How can a small helical protein grip a surface where aromatic rings lie among charged side chains? It has to cover the rings without leaving nearby polar groups short of partners. The target here is a helix-turn-helix domain-containing protein from Bacillales. All structures and effects on binding come from computation, not experiment.

Target sequence: MSKDVLNFPVMYSDPRLLGIFENTAQETREELTQASTFSDQAVQWMKKCVPSFFPTLQQTAEYFEISARTLQHKLKAENTSYNELSIRVRKELAMCYLKKRKYSIGDIAYLLSFSEPSAFHNAFKKWTGLTPGQYRSSINRPS

Starting binder: SALEFYKSQLKKVQEQFFNAPMRYKKAKRRGLTDEEERRFRREFRLLEEIQSALLEKLREEEAKQ

In silico complex, binder last:
């Protein structure tokens, strides 16, 4: 948490900046923006795993060194669920990938761990009201 | 079928993408040598290359549908 500020890249530790409340202000902002809820940590972990894979509940529990049941209880205490977080993260990442031309719709489906492209197509339409192809066309169209 | 084979292989690669960072996390707690760090980086690069090849094969098989 606060140690990430101390390990910030060399350019950020510029001596000129050390003489003004920059380090203190930075630490305070990070504490406030790091809203260190367990769900925030799980979301950060999910985003770190992509594009390599999208973690399952069991994999996420294993990463945090707790049982799947304990993981579910922690998220429920924060008024959410693993499925709800997974949908949120997958939706955000799908939109990001659709802006990039190097990924086909099929690539995105498999990178987000859908069993096949049609599953991603249906899920994305459910989440956004548009198919992946329609969404990609809408962001590439000049108005 | 070729499609199901490549899906199965991608799933295995994705499991290794999970397992490798877990081994790295545990090893880092004990302290890593430079050689161990290089080995983890090589493993991760190899997995990325395999994943890319599998995605290409999946695209080819999906186009046959």
């Amino acid at each position: 948490m606060s140690k990430d500020v101390l390990n910030f890249p060399v350019m950020y530790s510029d001596p000129r900046l050390l003489g003004i409340f920059e380090n203190t202000a930075q630490e305070t902002r990070e504490e406030l923006t790091q809203a260190s809820t367990f769900s925030d940590q799980a979301v950060q972990w999910m985003k770190k795993c992509v594009p390599s894979f999208f973690p399952t509940l069991q994999q996420t529990a294993e990463y945090f060194e707790i049982s799947a049941r304990t993981l579910q209880h922690k998220l429920k205490a924060e008024n959410t669920s693993y499925n709800e977080l997974s949908i949120r993260v997958r939706k955000e990442l799908a939109m990001c990938y659709l802006k990039k031309r190097k990924y086909s719709i099929g690539d995105i489906a498999y990178l987000l761990s859908f069993s096949e492209p049609s599953a991603f197509h249906n899920a994305f339409k459910k989440w956004t009201g548009l198919t992946p192809g329609q969404y990609r066309s809408s962001i590439n169209r000049p108005s | 079928s070729a499609l199901e084979f490549y899906k199965s292989q991608l799933k295995k690669v994705q499991e290794q993408f999970f397992n490798a960072p877990m081994r790295y996390k545990k090893a880092k707690r004990r302290g890593l040598t430079d050689e161990e760090e290089r080995r983890f980086r090589r493993e991760f690069r190899l997995l990325e290359e395999i994943q890319s090849a599998l995605l290409e094969k999946l695209r080819e098989e999906e186009a046959k549908q």

The binder's first helix runs past the target's Tyr110, Phe53 and Tyr63, while its second meets Pro51, Ser52, Asp107, Tyr110 and Leu111. Each round makes substitutions in the parent, the best binder so far, and is judged against it.

Problem: What does Leu10Met/Phe17Tyr/Leu55Ala do to the starting binder?

Solution: Predicted binding is reduced, and no reliable complex emerges. In the parent, Leu10 and Leu55 rest on the target's Tyr110, and Phe17 on its Ser52 and Phe53. Alanine probably covers too little, but the three effects cannot be separated.

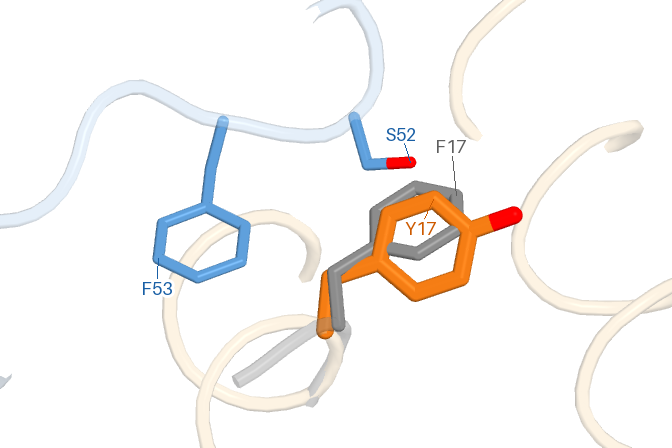
Phe17Tyr, overlaid on the parent's pose beside target Ser52 and Phe53, with the old side chain gray, the new one orange and target residues blue. Only one of the repeated predictions is pictured each time, with dashes for its possible hydrogen bonds; the text follows the consensus of the predictions, so the two can differ.

Problem: How does Glu15Val/Phe17Met/Leu55Tyr fare?

Solution: It is predicted to impair binding, with the binder's placement uncertain. Binder Glu15 has no stable contact to lose, so suspicion falls on removing the ring beside the target's Phe53 or crowding its Tyr110 and Leu111.

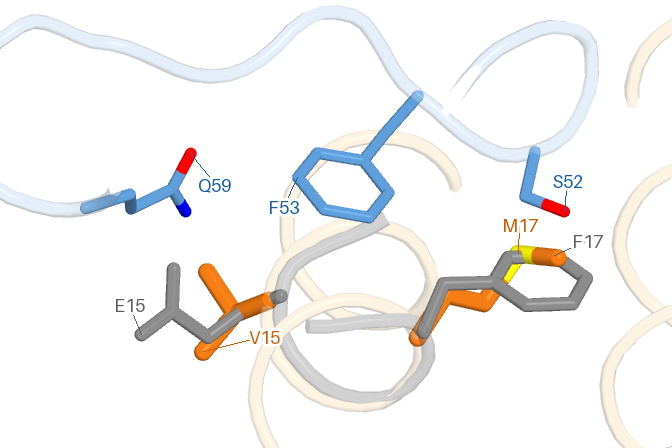
Phe17Met and Glu15Val, overlaid on the parent's pose near target Ser52, Phe53 and Gln59.

Problem: What follows from Gln14Tyr/Glu15Gly/Phe17Gln?

Solution: Predicted binding is reduced, again without a trustworthy pose. The parent's Gln14 and Phe17 both lie against the target's Phe53, and Gln14 hydrogen-bonds to the backbone of target Tyr110. Disturbing these contacts could hurt, as could helix-weakening glycine.

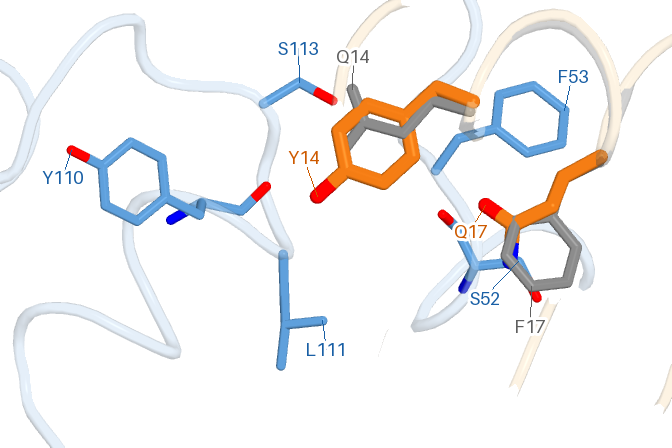
Gln14Tyr and Phe17Gln, overlaid on the parent's pose near target Ser52, Phe53, Tyr110, Leu111 and Ser113.

Problem: What is the effect of Glu15Gln/Phe44His?

Solution: Predicted binding is improved, and this becomes the parent. Neither old residue has a lasting contact. In a shifted pose, binder Gln15 grazes the target's Gln59 and binder His44 its Ser52. Such light touches hardly explain the gain or show which substitution matters.

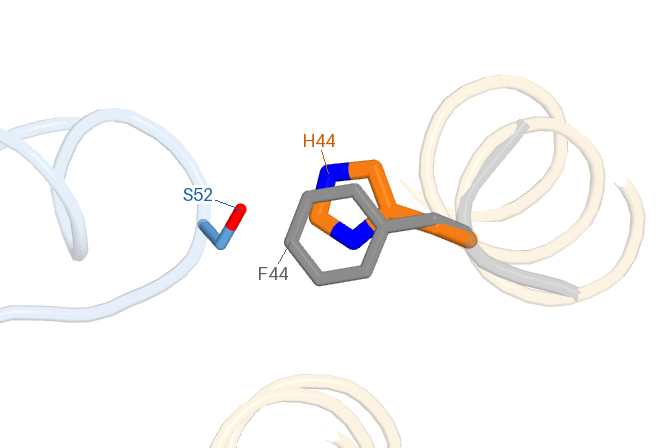
Phe44His near target Ser52, with the old binder overlaid on the new pose.

Problem: What happens with Leu10Tyr?

Solution: It is predicted to improve binding and is carried forward. Like leucine, tyrosine lies against the target's Tyr110, but it also hydrogen-bonds to that residue's backbone. A ring with a polar tip plausibly suits this spot by doing both jobs. The pose adjusts, bringing binder Leu55 against target Asp107.

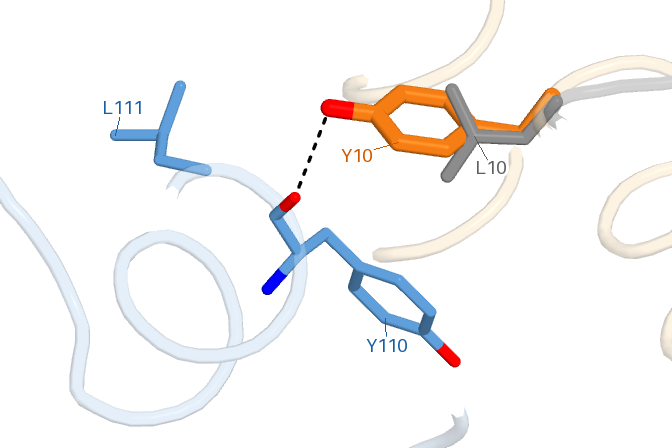
Leu10Tyr beside target Tyr110 and Leu111.

Problem: How does Leu58Ile compare with this parent?

Solution: Predicted binding is reduced. Both side chains contact the target's Tyr110, yet the binder adopts a different pose. Isoleucine branches closer to the backbone, which may alter how the second helix seats.

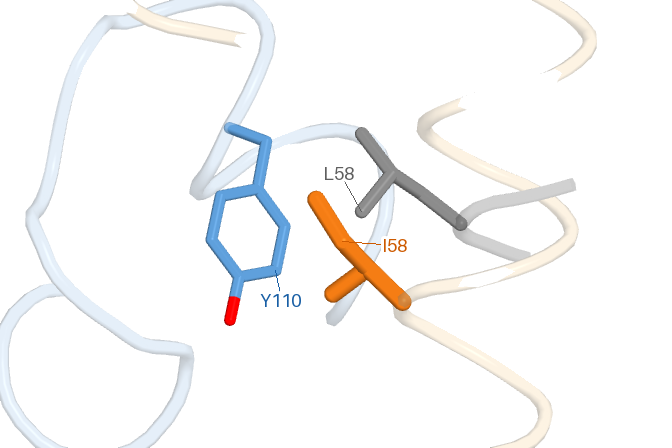
Leu58Ile beside target Tyr110.

Problem: What does Glu43Asp/Gln51Asp do?

Solution: Predicted binding is sharply reduced, leaving no dependable pose. Binder Glu43 has no steady partner, whereas binder Gln51 hydrogen-bonds to the backbone of the target's Pro51 and Ser52. Aspartate is shorter and cannot donate such bonds, making it the likelier culprit.

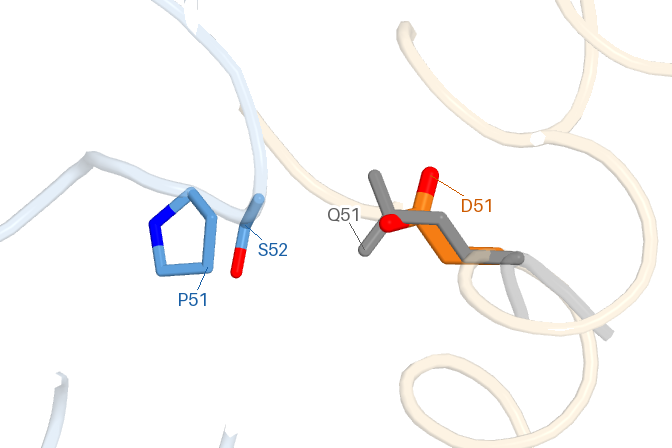
Gln51Asp, overlaid on the parent's pose near target Pro51 and Ser52.

Problem: What comes of Phe5Leu/Glu43Lys/Glu49Asn?

Solution: The trio is predicted to impair binding. None of the old residues touches the target consistently, and of the new ones only Asn49 brushes it, at Val10. The pose moves, but the contacts leave the loss unexplained.

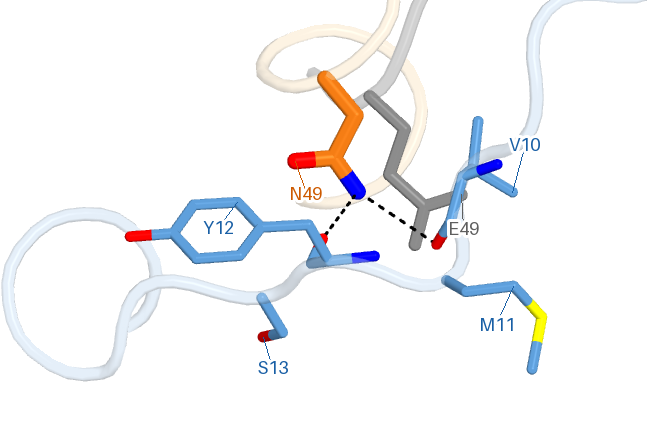
Glu49Asn near target Val10, Met11, Tyr12 and Ser13.

Problem: How does Phe18Trp/Lys25Met/Ile50Val perform?

Solution: Predicted binding is greatly reduced, and the binder cannot be placed with confidence. The parent's Phe18 fits against the target's Phe53, Gln59 and Glu62, where tryptophan may be too bulky. Methionine cannot reproduce the polar bonds of binder Lys25 to target Tyr63 and Glu65, while binder Ile50 has no regular contact. No single cause is isolated.

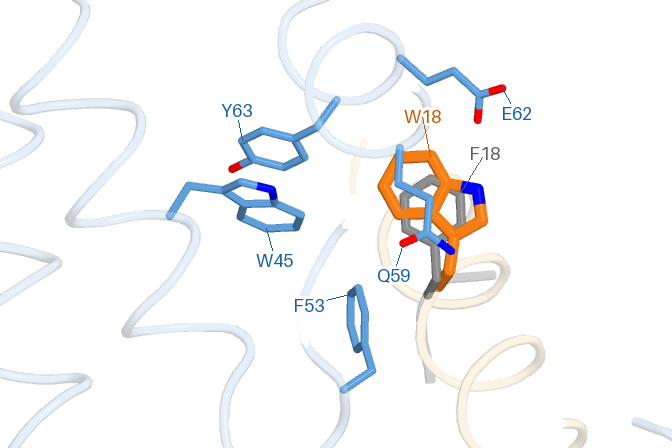
Phe18Trp, overlaid on the parent's pose among target Trp45, Phe53, Gln59, Glu62 and Tyr63.

Problem: What is the result of Pro21Ala/Lys25His/Glu36Met?

Solution: Predicted binding is greatly improved, giving a new parent. In a shifted pose, binder His25 still rests on the target's Tyr63 but lacks lysine's hydrogen bond to that backbone and its salt bridge to Glu65, so those bonds appear dispensable. Binder positions 21 and 36 make no steady contact before or after. Replacing proline may regularize the first helix, and histidine may suit the neighboring ring, but the credit cannot be divided.

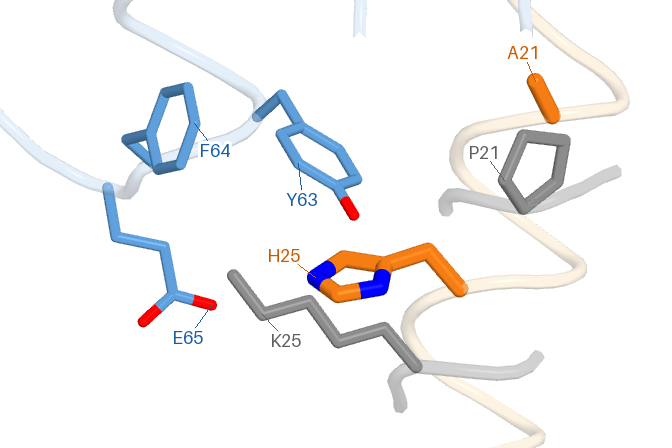
Lys25His and Pro21Ala near target Tyr63, Phe64 and Glu65.

Problem: What does Gln14Thr/Met22Leu/Glu48Phe change?

Solution: It is predicted to impair binding severely. Binder Thr14 still meets the target's Phe53 but loses the hydrogen bond Gln14 now makes to Ser113. Leu22 keeps target Glu62 but loses Tyr63, and binder Gln51 releases the backbone of target Pro51. The shifted pose adds contacts, including Phe48 against the target's Tyr12 and Arg16, which apparently fail to compensate.

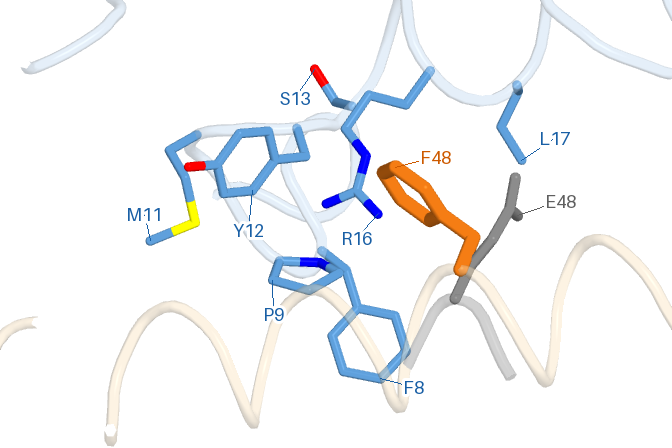
Glu48Phe near the target stretch that includes Met11, Tyr12 and Arg16.

Problem: What difference does Leu55Ile make?

Solution: Predicted binding is essentially unchanged, so the parent stays. Isoleucine retains the target's Asp107 and Leu111 but leaves Tyr110, and binder Gln51 loses its bond to target Ser52 as the pose shifts. An aliphatic side chain of the same size seems sufficient.

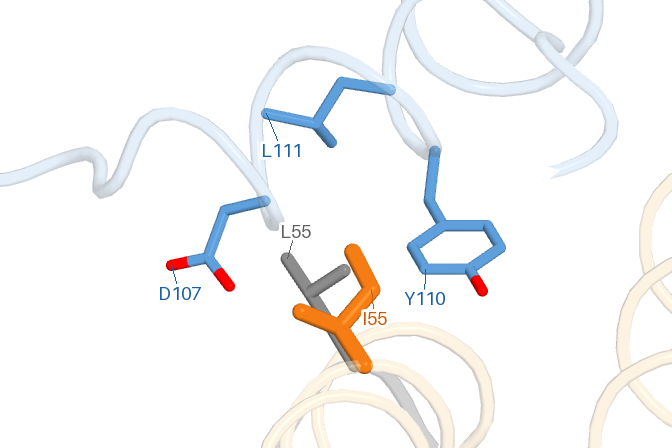
Leu55Ile beside target Asp107, Tyr110 and Leu111.

Problem: How does Met22Tyr/Glu49Asp turn out?

Solution: Predicted binding is reduced. Binder Met22 spans the target's Glu62 and Tyr63, whereas tyrosine meets only Tyr63 in a shifted pose. Flexible methionine may fit better, although Asp49, which like the glutamate finds no steady partner, could contribute.

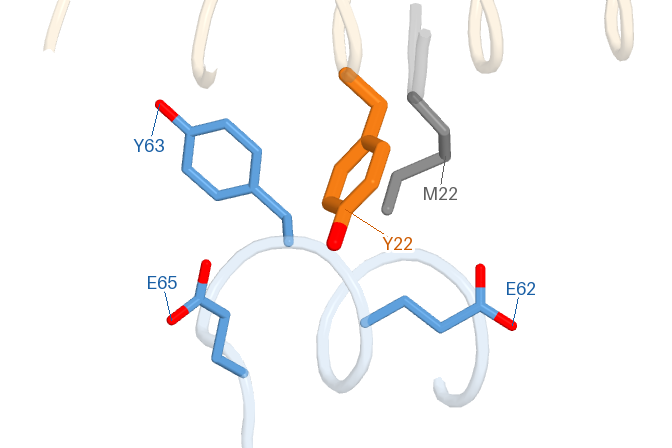
Met22Tyr near target Glu62, Tyr63 and Glu65.

Problem: What is the effect of Arg41Met?

Solution: Predicted binding is about the same, and the substitution is not kept. Either side chain only skims the target's Tyr12, suggesting that charge matters little here. A shift takes binder Leu55 off target Asp107 without evident cost.

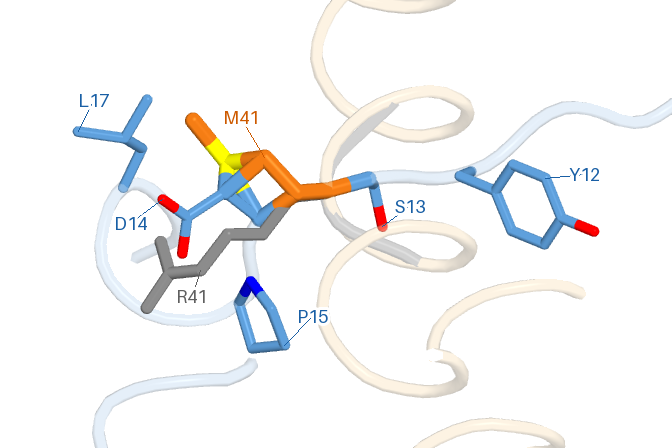
Arg41Met near target Tyr12 and its neighbors, with the old binder overlaid on the new pose.

Problem: What happens with Gln14Leu/Glu48Asp?

Solution: The pair is predicted to impair binding. Binder Asp48 gains a salt bridge to the target's Arg16, but Leu14, though still against target Phe53, cannot hydrogen-bond to Ser113. The shifted binder also loses Gln51's bond to target Ser52 and Leu55's contact with Asp107. As with threonine, the missing bond at position 14 is a plausible but unproven cause.

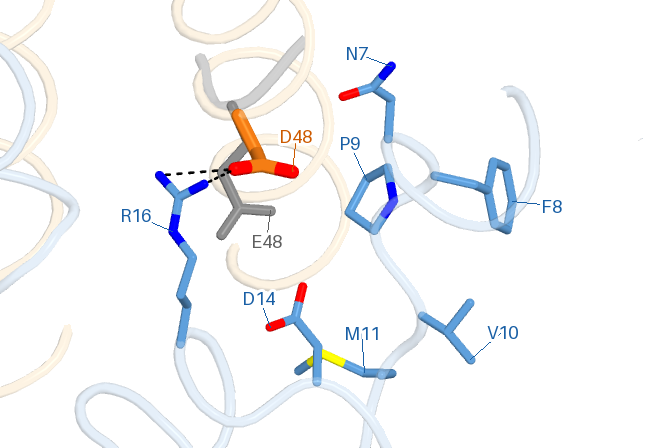
Glu48Asp near target Arg16 and the stretch from Asn7 to Asp14.

Problem: What does Leu55Tyr do on its own?

Solution: Predicted binding is strongly reduced. Tyrosine adds a hydrogen bond to the target's Asp107 and still touches Tyr110, but it leaves Leu111. As the pose shifts, the first helix gains contacts while binder Gln51 loses the backbone of target Pro51. The larger ring probably displaces the second helix.

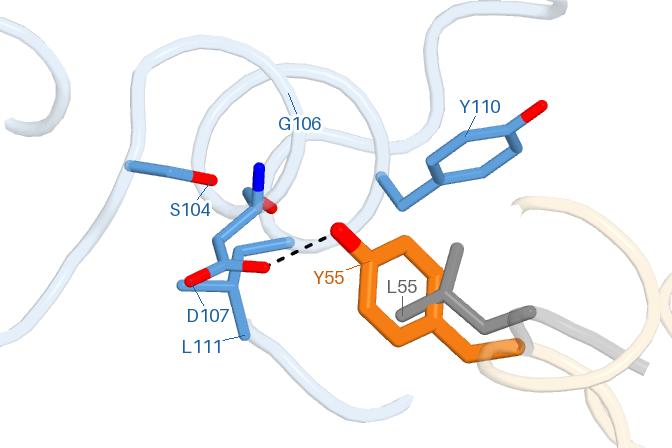
Leu55Tyr near target Ser104, Gly106, Asp107, Tyr110 and Leu111.

The best design carries Leu10Tyr/Glu15Gln/Pro21Ala/Lys25His/Glu36Met/Phe44His. Its predicted binding is greatly improved over the start, and its interface is modelled with confidence.

Final binder: SALEFYKSQYKKVQQQFFNAAMRYHKAKRRGLTDEMERRFRREHRLLEEIQSALLEKLREEEAKQ

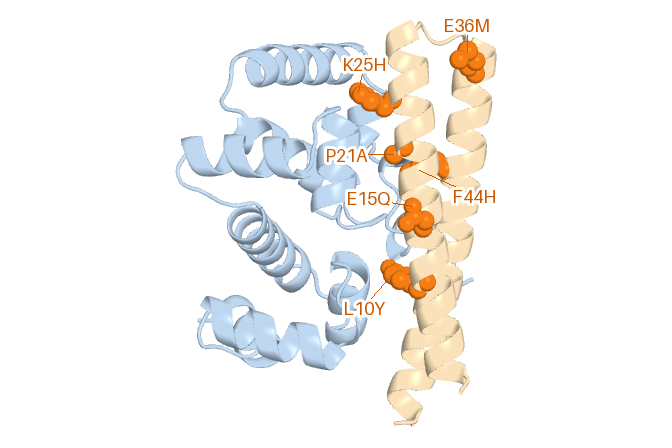
The whole final complex, with the target pale blue, the binder pale orange and side chains that differ from the start as orange spheres.

The predictions favor a binder that surrounds the target's Tyr110 with tyrosine at position 10, leucine at 58 and leucine or isoleucine nearby at 55. They favor keeping Phe17 and Phe18 against target Phe53, with Met22 and His25 against Tyr63, although these positions were only varied in combinations. The same caution applies to Ala21 in place of proline and to His44, which ends up against target Met11 and Tyr12.

Long, neutral hydrogen-bonding side chains appear best at binder positions 14 and 51, reaching target Ser113 and the Pro51–Ser52 backbone. Around the edge, binder Lys7, Arg29 and Arg59 pair with target Glu116, Glu65 and Asp107, and binder Glu62 hydrogen-bonds to Tyr110, though none was varied.

The predictions disfavor tyrosine at 55, isoleucine at 58 and, less certainly, tryptophan at 18 or aspartate at 51. They also discourage trading established contacts for new ones, particularly when binder Gln51 loses its hold on target Pro51.